Substitutions in a nanobody directed at SarZ

The target was the HTH-type transcriptional regulator SarZ from Lactobacillaceae.

Target sequence: MKQSLEALRDSEKIHRAQLLALTKQYQLTIAEWQLLMNLADGHTTQEQLSAATTLDTSTLSRQLKSLGNKAMIDKEATGRDHRQLIYHVTEQGQQALTDINQGYEQLTATVFDKWTDEEKNLLQILLNRLETSLSRTNKNGVN

Starting nanobody (numbered sequentially, without an antibody scheme): EVQLVESGGGLVQAGGSLRLSCVASGITVGAQRLAWYRQPPGNERDWVATISFFKTNYADSVKGRFTVSRDNAKNTLYLQMNSLEPEDTATYYCWDFNRQIWGQGTLVTVSS

All structures and binding effects described here were computed, and none was measured.

(1) The p.Ser52Arg mutant was predicted to come out far behind the parent sequence (the best design so far, initially the starting nanobody). Ser52, in binder CDR2, had only grazed target Met37, and with arginine no reliable complex was obtained. The site may have lacked room for a long, charged side chain.

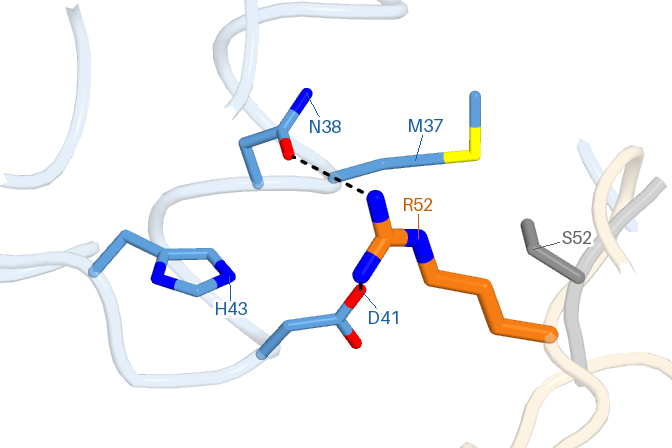
Binder p.Ser52Arg near target Met37, Asn38, Asp41 and His43, with the old side chain gray, the new one orange and target residues blue. These views use one predicted model apiece and draw its polar contacts as dashes; the discussion ignores those that don't recur across predictions.

(2) In models of the complex, the mutant combining p.Thr50Asn and p.Phe53Met bound far less favorably than the parent sequence. In CDR2, Thr50 had hydrogen-bonded to and packed against target Asp41, while Phe53 lay against target Trp33, Met37, Asn101 and Tyr104. The mutant's placement was uncertain, and either substitution could have been responsible.

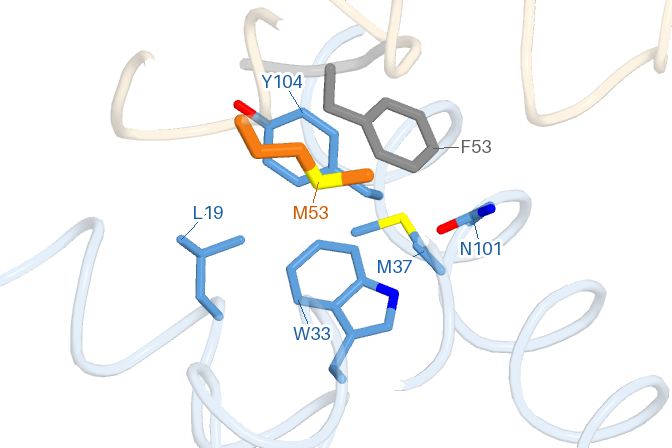
Binder p.Phe53Met with target Leu19, Trp33, Met37, Asn101 and Tyr104.

(3) With p.Thr50Arg in place, the binder was predicted to underperform the parent sequence by a wide margin. Arginine might in principle have paired with target Asp41, but no dependable binding geometry emerged. The short hydroxyl-bearing side chain of threonine probably suited that close contact better than a long cation.

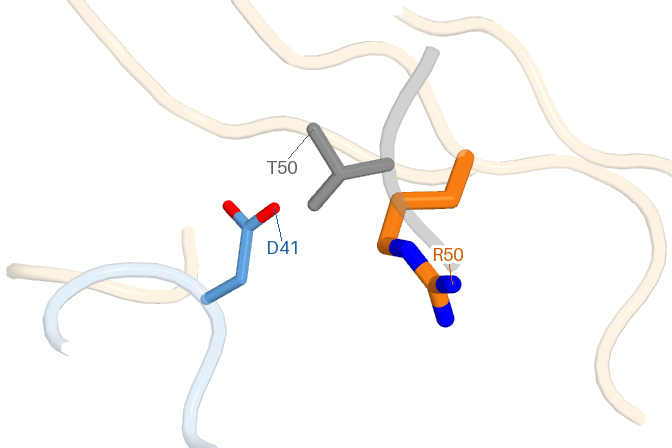
Binder p.Thr50Arg beside target Asp41.

(4) The binder bearing p.Phe53Ile fell far short of the parent sequence in predicted binding, and its position on the target was unresolved. Isoleucine preserved hydrophobicity but replaced a flat ring with a smaller, branched group. This suggested that packing against target Trp33, Met37 and Tyr104 depended on size and shape as well as nonpolar character.

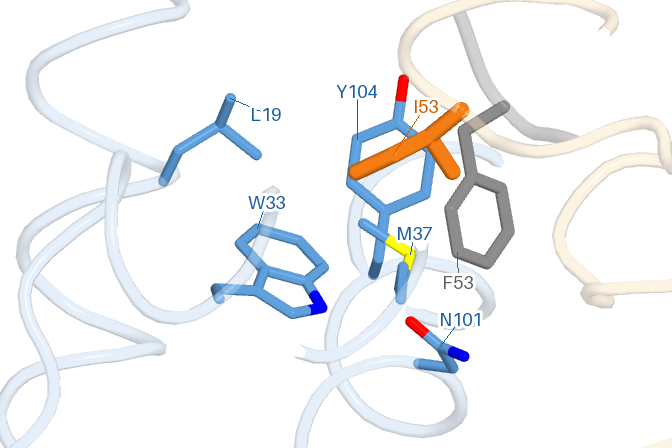
Binder p.Phe53Ile with target Leu19, Trp33, Met37, Asn101 and Tyr104.

(5) After p.Ala31Val, binding was expected to be comparable to that of the parent sequence. In CDR1, Ala31 had lightly brushed target Glu105 and Thr108. The larger valine packed against Thr108, but binder Asn98 lost its packing against target Asn101, possibly offsetting the gain. The substitution was not retained.

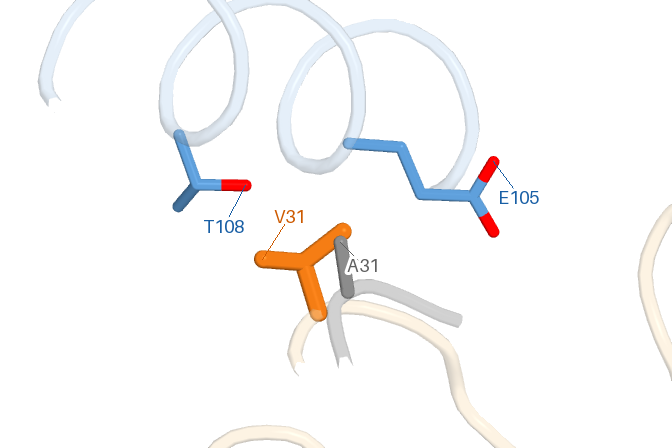
Binder p.Ala31Val near target Glu105 and Thr108.

(6) The p.Arg99Asp substitution appeared highly detrimental to predicted binding. Arg99, in CDR3, had formed a salt bridge with target Glu105, and the mutant could not be placed with confidence. Reversing the charge presumably exchanged that attraction for repulsion between two carboxylates.

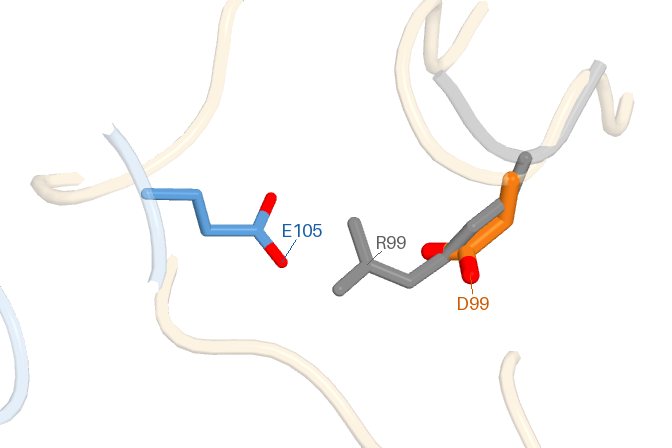
Binder p.Arg99Asp, superimposed on the parent's pose, beside target Glu105.

(7) A mutant with p.Thr50His and p.Asn98Arg was predicted to finish well behind the parent sequence, and yielded no reliable complex. Thr50 had engaged target Asp41, while CDR3 Asn98 had hydrogen-bonded to the backbone of target Asn101 and packed against Asn101 and Gln102. Both replacements added bulk at existing contacts, but their effects could not be separated.

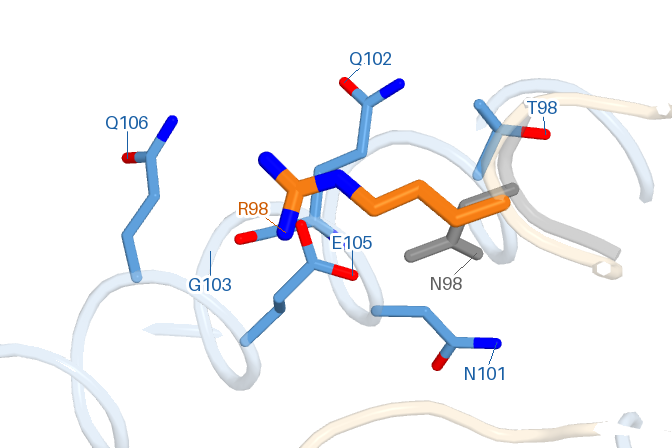
Binder p.Asn98Arg, superimposed on the parent's pose, near target Thr98, Asn101, Gln102 and Glu105.

(8) In the modelled complex, the p.Phe97Gln mutant bound more favorably than the parent sequence. Phe97, in CDR3, had made only glancing contact with target Ala40 and Asp41, whereas glutamine hydrogen-bonded to target Asn101. An amide able to donate and accept hydrogen bonds apparently suited this polar helical surface better than a poorly packed ring. This mutant became the parent sequence.

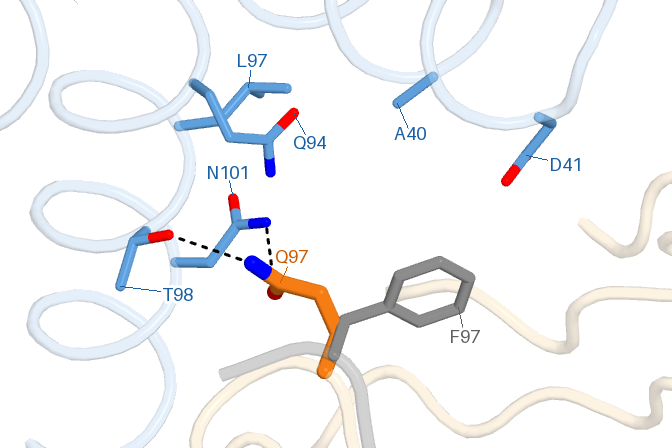
Binder p.Phe97Gln with target Ala40, Asp41, Gln94, Thr98 and Asn101.

(9) With p.Ser52Glu in place, the binder greatly underperformed the parent sequence in the predictions. The light contact of Ser52 with target Met37 gave way to an uncertain binding geometry. Repulsion from target Asp41 was possible, but arginine had also fared badly, so excess size or burial of a charge better explained both results.

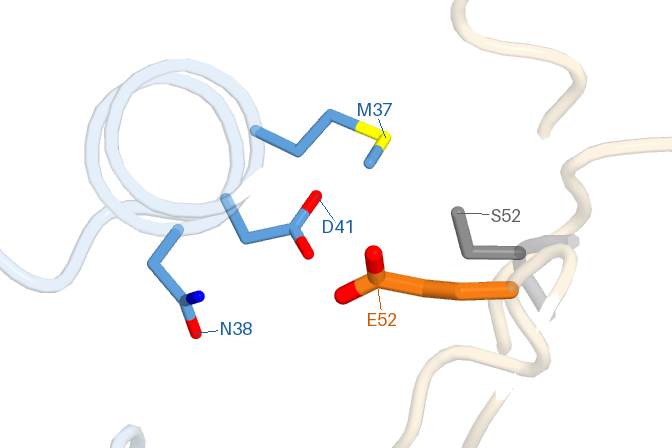
Binder p.Ser52Glu near target Met37, Asn38 and Asp41.

(10) The binder bearing p.Arg33Gln was computed to perform far worse than the parent sequence. Arg33, in CDR1, had formed a salt bridge with target Asp41, packed against target Met37 and hydrogen-bonded to its backbone. The shorter, neutral glutamine could not supply the ion pair, which may explain why no convincing complex was found.

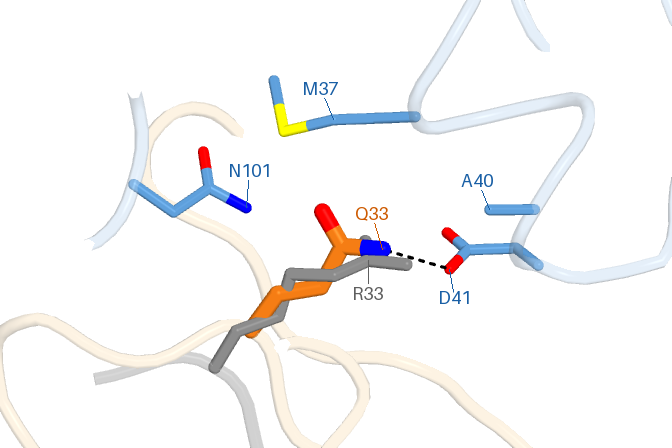
Binder p.Arg33Gln with target Met37, Ala40, Asp41 and Asn101.

(11) When p.Ala31Arg and p.Phe53Ser were made together, predicted binding was much poorer, and the binder's placement was unclear. Ala31 had been marginal to the interface, whereas serine removed the ring that lay against target Trp33, Met37 and Tyr104. Given the isoleucine result, loss of Phe53 was a plausible cause, although Arg31 was not examined alone.

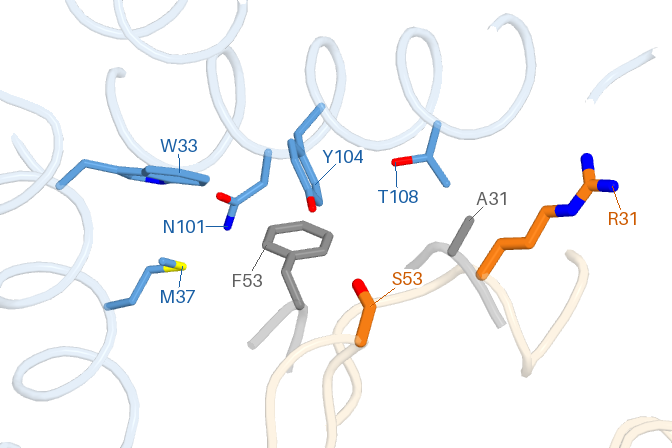
Binder p.Phe53Ser and p.Ala31Arg with target Trp33, Met37, Asn101, Tyr104 and Thr108.

(12) The p.Arg33Lys substitution appeared strongly detrimental to computed binding, and no trustworthy pose was obtained. Lysine kept the positive charge, so charge alone seemed insufficient. Together with the glutamine result, this suggested that the reach and multiple hydrogen-bond donors of arginine were needed to engage target Asp41 and the Met37 backbone at once.

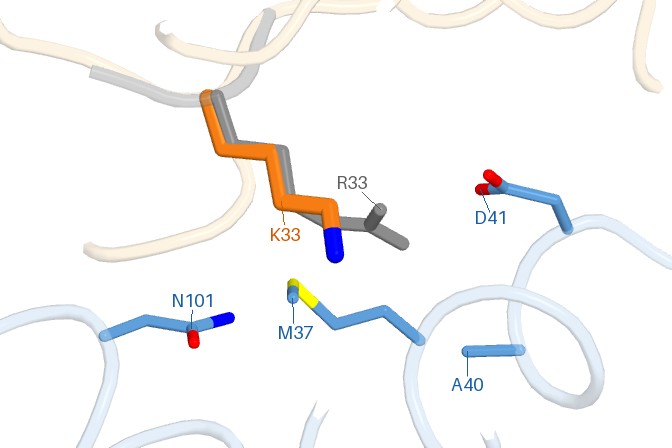
Binder p.Arg33Lys, superimposed on the parent's pose, with target Met37, Ala40, Asp41 and Asn101.

(13) The p.Tyr58Arg mutant was predicted to come out about level with the parent sequence. Both side chains at this CDR2 position merely skimmed His43, in a target loop, so the site probably contributed little. Tyr58 was kept.

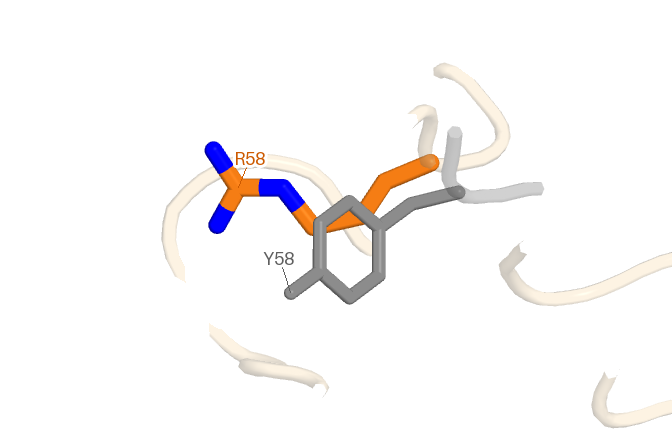
Binder p.Tyr58Arg, with no target residue close enough to be drawn.

(14) As modelled, the mutant carrying p.Gly30Ser and p.Gln97Phe bound far less favorably than the parent sequence. Reversion to phenylalanine removed the hydrogen bond to target Asn101 and restored the faint contacts with target Ala40 and Asp41. Framework Trp47 of the binder gained a hydrogen bond to the Asp41 backbone, evidently without compensating. Neither residue at CDR1 position 30 touched the target consistently, but an effect of serine on loop shape could not be excluded.

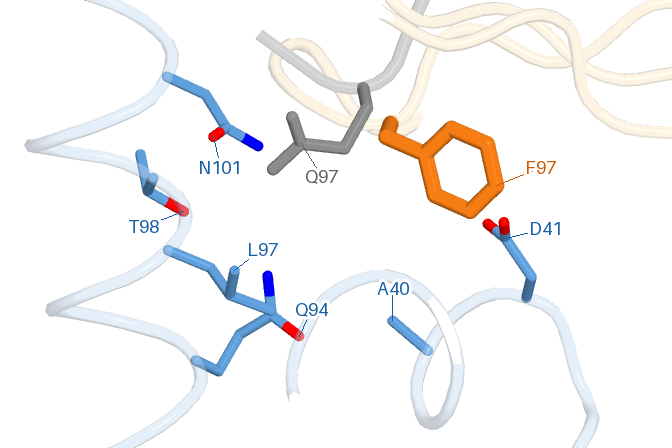
Binder p.Gln97Phe with target Ala40, Asp41, Gln94, Thr98 and Asn101.

(15) With p.Gln32Ala and p.Asn98Ile in place, the binder was predicted to outperform the parent sequence. In CDR1, Gln32 had packed against target Glu105, which alanine scarcely reached. In this parent, Asn98 had packed against target Asn101 and Gln102 and formed hydrogen bonds with Gln102 and Glu105; isoleucine lost those bonds but packed against all three residues. Nonpolar contact along this helix may have outweighed the lost bonds, although neither substitution was isolated. Both were carried into the new parent sequence.

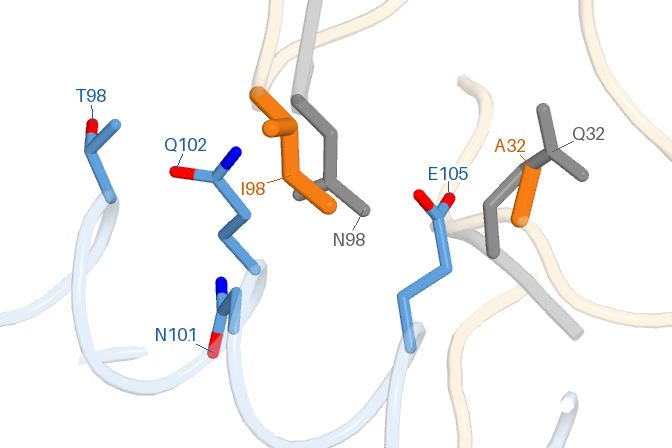
Binder p.Asn98Ile and p.Gln32Ala with target Thr98, Asn101, Gln102 and Glu105.

(16) The binder bearing p.Ser52Ala and p.Phe54Asn greatly underperformed the parent sequence in predicted binding and had no well-defined pose. Ser52 had made little contact, while CDR2 Phe54 had packed against target Leu19, Trp33, Met37 and Tyr104. A small amide was probably a poor match for that hydrophobic patch, but loss of the serine hydroxyl might also have mattered.

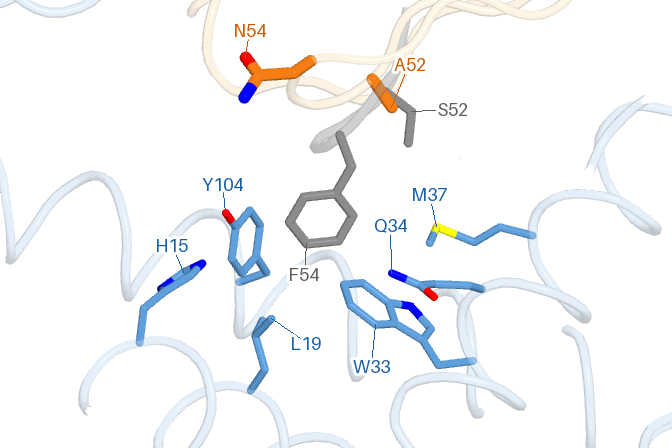
Binder p.Phe54Asn and p.Ser52Ala with target Leu19, Trp33, Met37 and Tyr104.

(17) After p.Ile98Asn and p.Gln100Lys, binding was expected to be poorer than that of the parent sequence. Asparagine hydrogen-bonded to target Glu105 but, of the three residues that isoleucine had covered, packed only against Gln102. Binder Gln97 also lost its hydrogen bonds to target Thr98 and Asn101. CDR3 position 100 made no stable target contact with either side chain. The result was consistent with a benefit from Ile98, though an indirect effect of lysine remained possible.

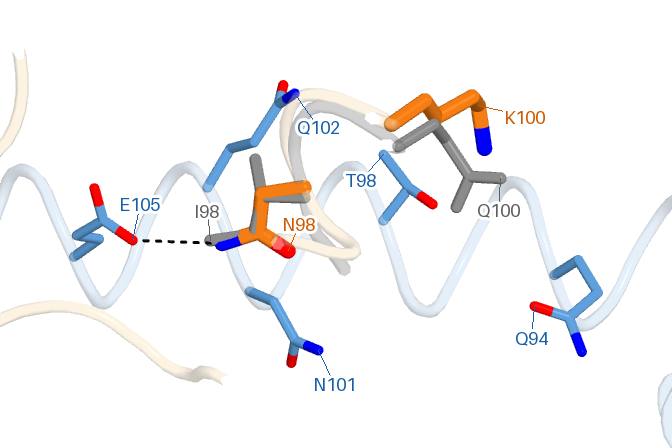
Binder p.Ile98Asn and p.Gln100Lys with target Gln94, Thr98, Asn101, Gln102 and Glu105.

The best design overall was mutant 15, which carried p.Gln32Ala, p.Phe97Gln and p.Asn98Ile. It was predicted to bind far better than the starting nanobody, and its modelled interface was of moderate confidence.

Final sequence: EVQLVESGGGLVQAGGSLRLSCVASGITVGAARLAWYRQPPGNERDWVATISFFKTNYADSVKGRFTVSRDNAKNTLYLQMNSLEPEDTATYYCWDQIRQIWGQGTLVTVSS

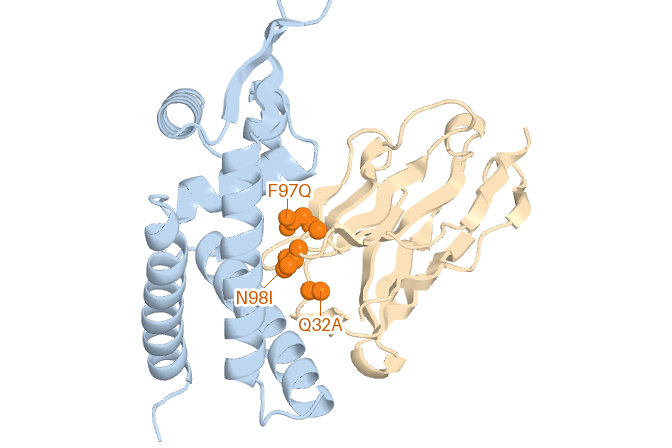
The final complex, with the target pale blue, the binder pale orange and side chains differing from the start as orange spheres.

Overall, the predictions favored a binder that met the hydrophobic patch of target Leu19, Trp33, Met37 and Tyr104 with aromatic rings at positions 53 and 54, the evidence being more direct for Phe53. Target Asp41 was best served by binder Arg33 and the small, polar Thr50. Binder Trp47, Lys55 and Asn57, never varied, added contacts around target Asn38, Asp41, His43 and Ala52. Along the target helix spanning Thr98 to Glu105, the preferred arrangement was a hydrogen-bonding amide at binder position 97, a branched nonpolar residue at 98 (accompanied by Ala32) and arginine at 99. The predictions argued against long, charged side chains at binder positions 50 and 52, loss of the ring at 53, replacement of Arg33 even by lysine, and an acidic residue facing target Glu105.